Client: One isoleucine on my target lies against both helices of the starting binder. The target is a co-chaperone DjlA N-terminal domain-containing protein from Pseudomonadota.

Target sequence: MMSGMLDNLKRFFQDRAEKEQNRPFLEAAMAACAMVSASEGQISFADRIRVDQIMETLTQLKVFDPHEGVDLFNHYADHILASSKQGREAALKTIKTVTSDPETAELLIDLCLAVSLSDGVTSLVEHIEIVSLCGLIGVDPDIIGLDTEQMLARYIAHK

Starting binder: MTEEEKKKKNKEYFLKYFKKLMKKIDKMMKKASDDDDDEEVKEAKQLKKIAKKAIERQMELLD

This is the structural model for those sequences.
């Protein structure tokens, strides 16, 4: 019984340490997703579901209650919808707290792409937002497989 | 590298990508016009208008 209590205390502190380690990434990920989702002037119910799925699936975010991620997403999205320039500048500031690591910057772009794939297609407005973000955080969009010719071809095919 | 130099480099990167996008849309429009596909010419014009508006919004963030 005493060893079971010690194991529970170790897990509690390990979980707390993991949350502290991963929280800057959570905030940056939700800010990035919000920038892309709000780029067309509104947030769809599907985008909120995708945020919830990201919280449940990604190893770095599994330690958090999904409601925390959704609340952060809504916070940044609401700011952007109320004031596009100020909201997007605030989101970018949060994103830049973690993007000195190139692997993290690339992962944030991958998350933006996952959120943007409505019916398997990224809209032109969302594509331009993601390309702009790539430039701002140092990710080459050609390397991540985001190609304007592929995007235009898919847009035409799905009309 | 200074903050101003980073901003300039990011802006040049985006403008280069913007030019590639516009060139591809213009190529689409020319091909549709050569094929007498009036609907595709109209769609290409709308795509160009949407892209220009979105890019103007992004230029505010890059400044």
């Amino acid at each position: 019984m005493m060893s079971g209590m010690l194991d529970n205390l170790k897990r509690f502190f390990q979980d707390r340490a993991e949350k502290e380690q991963n929280r800057p990434f959570l905030e940056a990920a939700m800010a990035a997703c919000a920038m892309v989702s709000a780029s067309e002037g509104q947030i769809s119910f599907a985008d909120r579901i995708r945020v919830d799925q990201i919280m449940e699936t990604l190893t770095q975010l599994k330690v958090f209650d999904p409601h925390e991620g959704v609340d952060l997403f809504n916070h940044y999205a609401d700011h952007i919808l109320a004031s596009s320039k100020q909201g997007r500048e605030a989101a970018l500031k949060t994103i830049k707290t973690v993007t000195s690591d190139p692997e993290t910057a690339e992962l944030l772009i991958d998350l933006c792409l996952a959120v943007s794939l409505s019916d398997g297609v990224t809209s032109l407005v969302e594509h331009i937002e993601i390309v702009s973000l790539c430039g701002l955080i140092g990710v080459d969009p050609d390397i991540i497989g985001l190609d304007t010719e592929q995007m235009l071809a898919r847009y035409i095919a799905h009309k | 590298m200074t903050e101003e130099e980073k901003k300039k480099k990011n802006k040049e990167y985006f403008l280069k990508y913007f030019k590639k996008l516009m060139k591809k849309i213009d190529k689409m429009m020319k091909k549709a016009s050569d094929d007498d596909d009036d609907e595709e010419v109209k769609e290409a014009k709308q795509l160009k208008k949407i892209a220009k508006k979105a890019i103007e919004r992004q230029m505010e963030l890059l400044d």

Consultant: That is the target's Ile128, in a largely helical site. All the complexes here are models, and every binding outcome is a prediction drawn from them. Each design makes changes to the running best, initially your starting binder.

Client: What does Leu21Glu/Leu47Met do?

Consultant: Predicted binding is much weaker, and the model cannot place the binder reliably. Both leucines, one on each helix, originally touch the target's Leu124, and Leu21 also meets Ile128 and Thr148. Burying a charge there is probably costly, though the methionine may contribute.

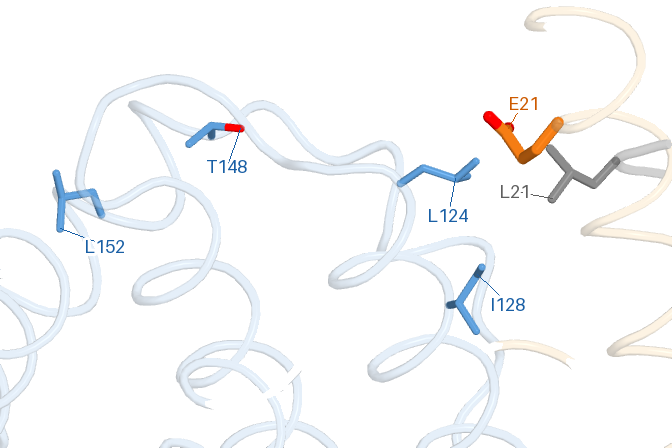
Leu21Glu, with the old side chain gray, the new one orange, and target residues Leu124, Ile128, Thr148 and Leu152 blue. The close-ups each come from a single predicted structure, whose polar contacts are dashed; the text follows the consensus of the predictions, so the two can differ.

Client: And Tyr17His/Lys20Arg/Glu40Gln?

Consultant: Predicted binding weakens, again without a dependable pose. Tyr17, on the first helix, starts out hydrogen-bonded to the target's His127 and resting on Val131, while the other two positions hardly engage. The contacts cannot say which change is responsible.

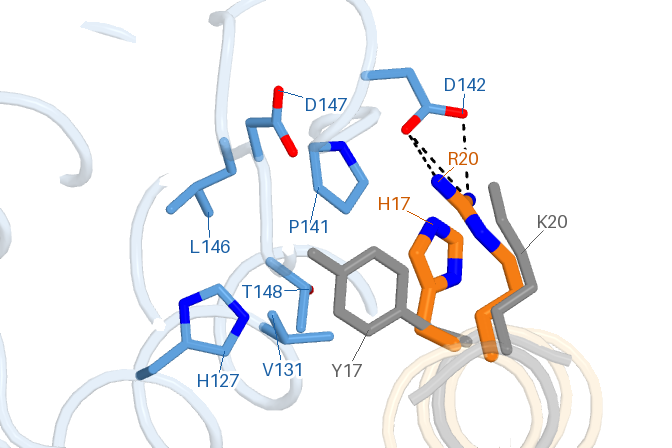
Tyr17His and Lys20Arg near target His127, Val131, Asp142 and Asp147.

Client: What about Asn10Val/Leu61Phe?

Consultant: Predicted binding is much stronger, making this the running best. Near the second helix's end, Phe61 takes over leucine's contacts with the target's Arg88, Glu89, Leu92 and Leu136, perhaps filling that space more fully. Val10 keeps asparagine's contact with target Gly135 but loses Leu136. The binder's Tyr13 also gains a hydrogen bond to the target's Val131 backbone. Neither change can take sole credit.

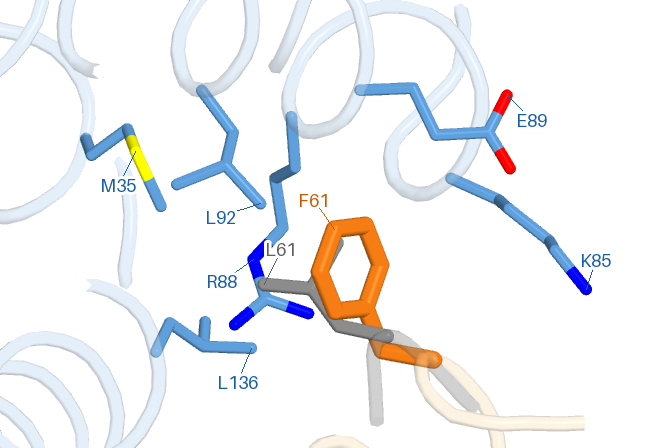
Leu61Phe among target Arg88, Glu89, Leu92 and Leu136.

Client: How does Tyr17Arg/Leu62Phe fare?

Consultant: It gives much weaker predicted binding. Arg17 stays on the target's Val131 and forms a salt bridge with Asp142, but loses the packing and hydrogen bond that tyrosine now makes with Thr148. The terminal-region Phe62 presses on target Leu136, which leucine only grazes. These gains apparently fail to compensate.

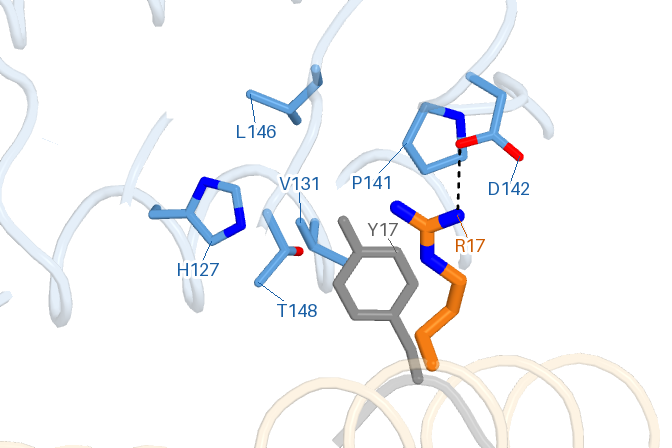
Tyr17Arg near target Val131, Pro141, Asp142 and Thr148.

Client: And Val10Ile/Tyr17His/Ile50Met?

Consultant: Predicted binding is stronger, and all three carry forward. The longer Ile10 reaches the target's Leu136 in place of Gly135, plausibly a better hydrophobic partner. His17 keeps target Val131 while giving up Thr148, and Met50, on the second helix, keeps Leu124. Histidine has now appeared in both a gain and a loss, so its own effect is unclear.

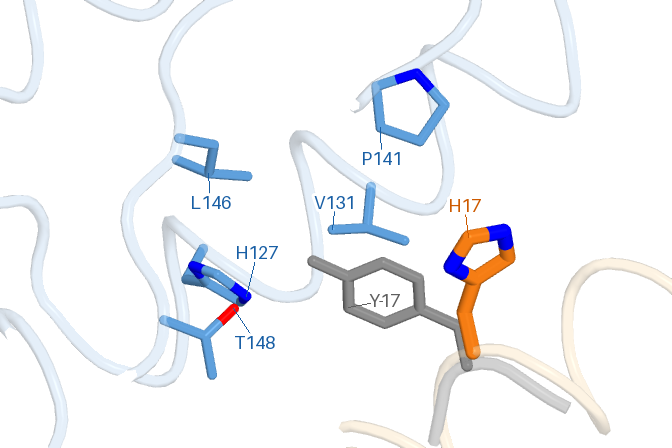
Tyr17His beside target His127, Val131 and Thr148.

Client: What happens with Phe18Ser/Leu62Phe?

Consultant: The prediction is much weaker binding, with no trustworthy pose. In the running best, Phe18 on the first helix covers the target's Ile128 and Val131, which a small polar serine probably cannot do. Phe62 clouds that reading, since it features in the previous large loss too.

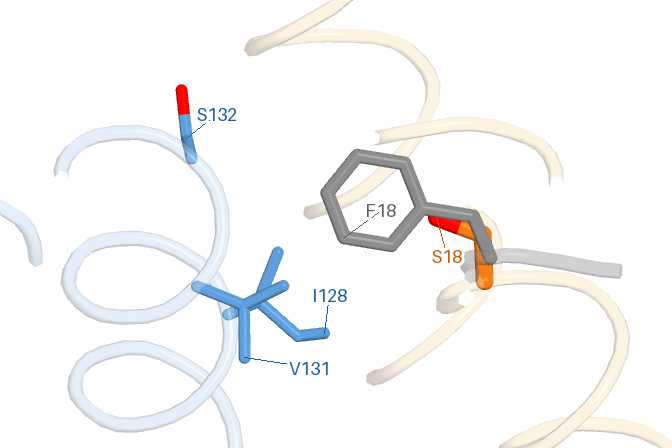
Phe18Ser facing target Ile128, Val131 and Ser132.

Client: And Phe18Leu/Asp37Glu?

Consultant: Predicted binding is again much weaker, and the binder's placement is uncertain. Asp37 sits in a loop with no lasting target contact, so suspicion falls on position 18. Hydrophobicity alone may not replace the broad ring over the target's Ile128 and Val131.

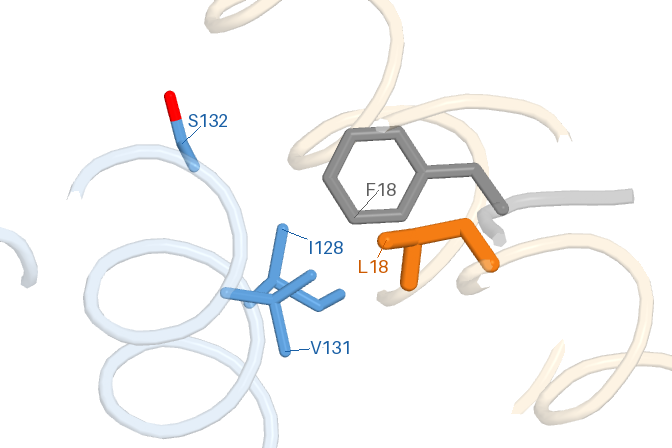
Phe18Leu facing target Ile128, Val131 and Ser132.

Client: What about Phe14Asn alone?

Consultant: That single change makes predicted binding much weaker. Phe14, a turn from Phe18, lies against the target's Ser132 and Leu136, whereas asparagine only brushes Val131, Ser132 and Gly135. The neighboring Tyr13 also loses its hold on target Val131. The large nonpolar ring seems to seat this stretch of helix.

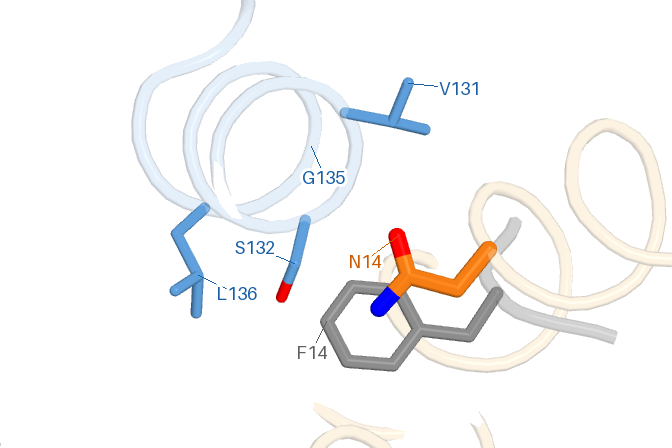
Phe14Asn beside target Val131, Ser132, Gly135 and Leu136.

Client: And Tyr13Ile?

Consultant: Weaker binding is predicted. Isoleucine still touches the target's Gly135 and Pro141, but loses Val131 and has no hydroxyl to bond with its backbone. New salt bridges from the binder's Lys16 and Lys20 to target Asp142 apparently do not cover the loss.

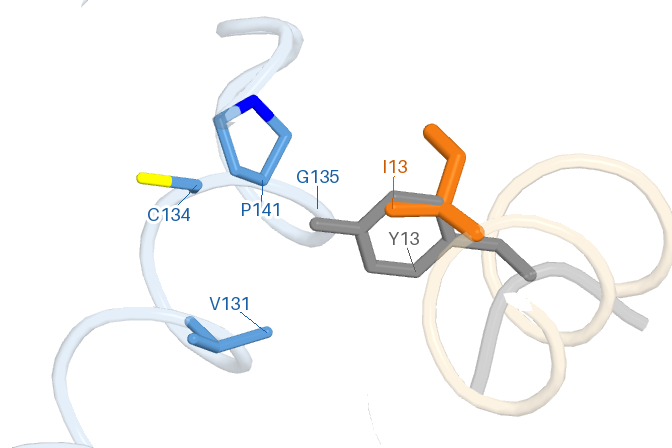
Tyr13Ile near target Val131, Gly135 and Pro141.

Client: What does Ala54Glu do?

Consultant: Predicted binding is essentially unchanged, so the running best stays. On the second helix, glutamate keeps alanine's contact with the target's Ile128 and adds Val125, but approaches the like-charged Glu129. Extra packing and repulsion may cancel.

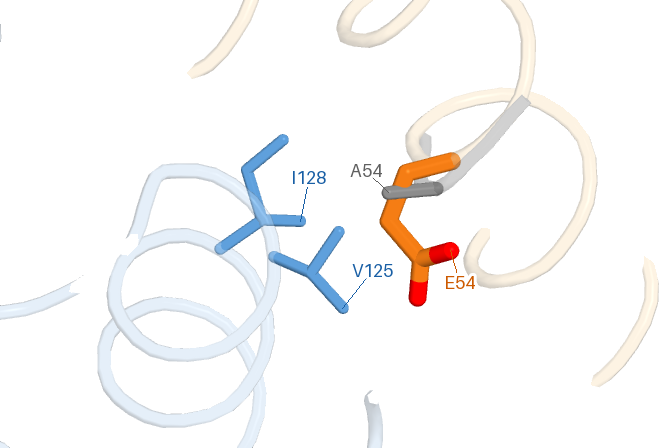
Ala54Glu against target Val125 and Ile128.

Client: And Ile10Pro/Phe61Tyr?

Consultant: Predicted binding becomes much weaker, with no reliable arrangement of the pair. Both original residues touch the target's Leu136. Proline could disrupt the first helix, and tyrosine's hydroxyl could sit poorly near the target's leucines; either might account for it.

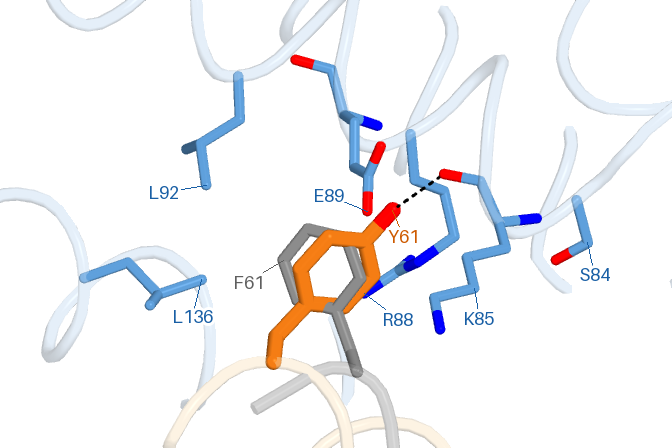
Phe61Tyr among target Arg88, Glu89, Leu92 and Leu136.

Client: How about Tyr13Asp/Ala51Tyr?

Consultant: This too is predicted to bind much more weakly. Asp13 keeps none of tyrosine's contacts. On the second helix, Tyr51 adds the target's Ile128 to alanine's contact with Leu124, but the binder's Leu21 and Ala54 lose Ile128. Crowding may compound the loss at position 13.

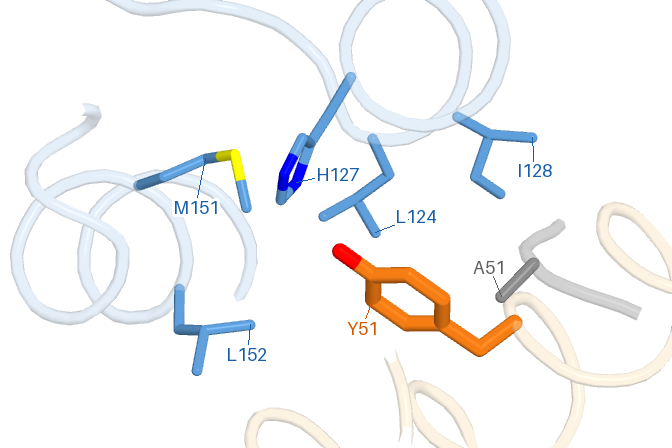
Ala51Tyr near target Leu124, His127 and Ile128.

Client: And Ala44Val?

Consultant: Predicted binding strengthens, giving a new running best. Alanine, early in the second helix, has no consistent target contact, and valine only skims the target's Ile156. However, the binder's Glu43 now rests on that isoleucine and hydrogen-bonds to target His158. The benefit may be indirect, through how the helix sits.

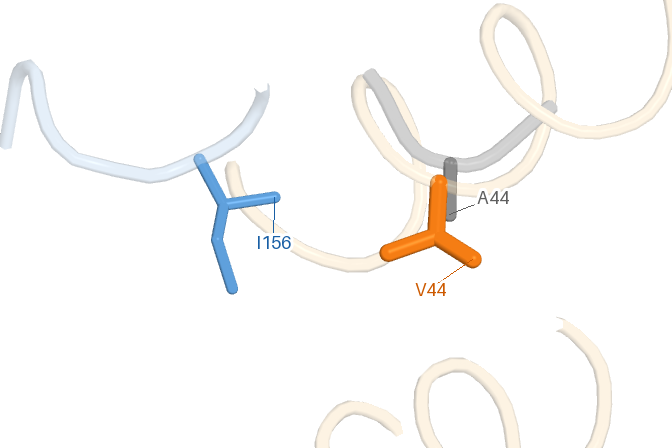
Ala44Val beside target Ile156.

Client: What about Ile10Val/Ile25Leu?

Consultant: Predicted binding is weaker. Val10 retreats from the target's Leu136 to Gly135, while Leu25, on the first helix, keeps isoleucine's contact with Leu152. The binder's Glu40 and Glu43 lose target Ile156, and the His158 hydrogen bond goes too. This fits a preference for Ile10 without isolating it.

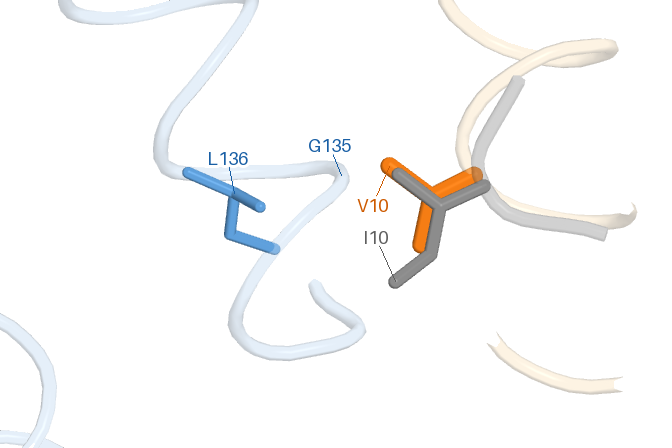
Ile10Val near target Gly135 and Leu136.

Client: And Phe14His/Glu40Met/Leu47Phe?

Consultant: The models give much weaker binding. His14 stays on the target's Ser132, bonding to its backbone, Met40 keeps Ile156, and Phe47 adds Met151 to leucine's contacts. Yet the binder's Ile10 loses target Leu136, and Tyr13 loses Val131. That last loss echoes Phe14Asn, so a polar residue at 14 is a plausible cause.

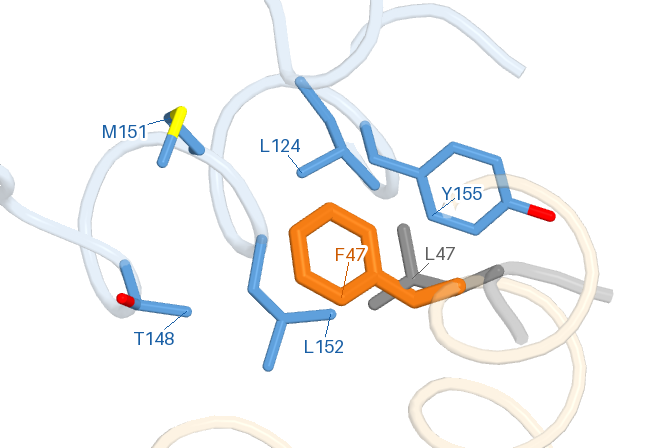
Leu47Phe among target Leu124, Met151, Leu152 and Tyr155.

Client: What does Ile10Lys/Glu43Val do?

Consultant: Predicted binding is much weaker. Lys10 leaves the target's Leu136 and brings a positive charge near Lys96. Val43 touches target Tyr155, Ile156 and Lys159, but cannot make glutamate's hydrogen bond to His158. Both changes could hurt.

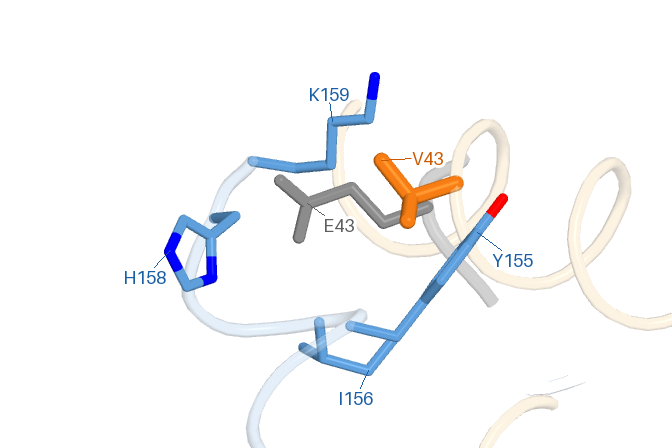
Glu43Val near target Tyr155, Ile156, His158 and Lys159.

Client: Which design is best overall?

Consultant: The one carrying Asn10Ile/Tyr17His/Ala44Val/Ile50Met/Leu61Phe. Its predicted binding is much stronger than the starting binder's, and its interface is modeled with confidence.

Final binder: MTEEEKKKKIKEYFLKHFKKLMKKIDKMMKKASDDDDDEEVKEVKQLKKMAKKAIERQMEFLD

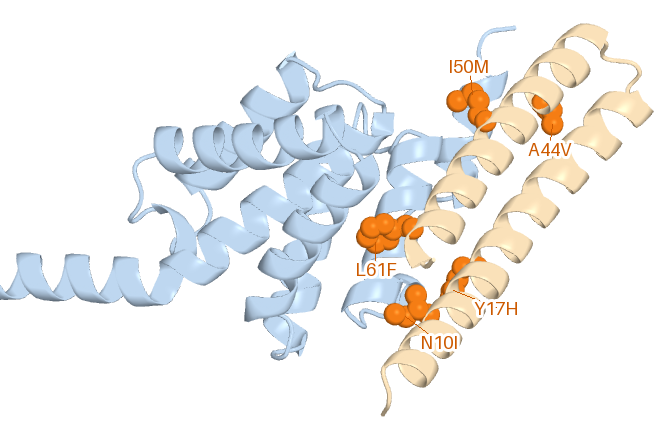
The whole final complex, with the target pale blue, the binder pale orange, and side chains that differ from the start as orange spheres.

Client: So what does this target want from a binder?

Consultant: The predictions favor broad hydrophobic coverage with a few well-placed hydrogen bonds. On the first helix, the clearest preferences are Phe14 over the target's Ser132 and Tyr13 bonding to the Val131 backbone. Designs with combined changes also point to Phe18 and Leu21 on target Ile128, and Ile10 on Leu136.

On the second helix, they favor Val44 beside the target's Ile156 and, less certainly, Phe61 against Leu92 and Leu136, Leu47 and Met50 on Leu124, and Glu43 bonding to His158. The binder's Gln58, never varied, hydrogen-bonds to target Arg88, Glu129 and Ser132, while position 54 tolerates alanine or glutamate.

The predictions argue against replacing the rings at 13, 14 and 18 with smaller or polar side chains. More tentatively, they discourage charge at 10 or 21, proline at 10, and bulky aromatics at 51 or 62.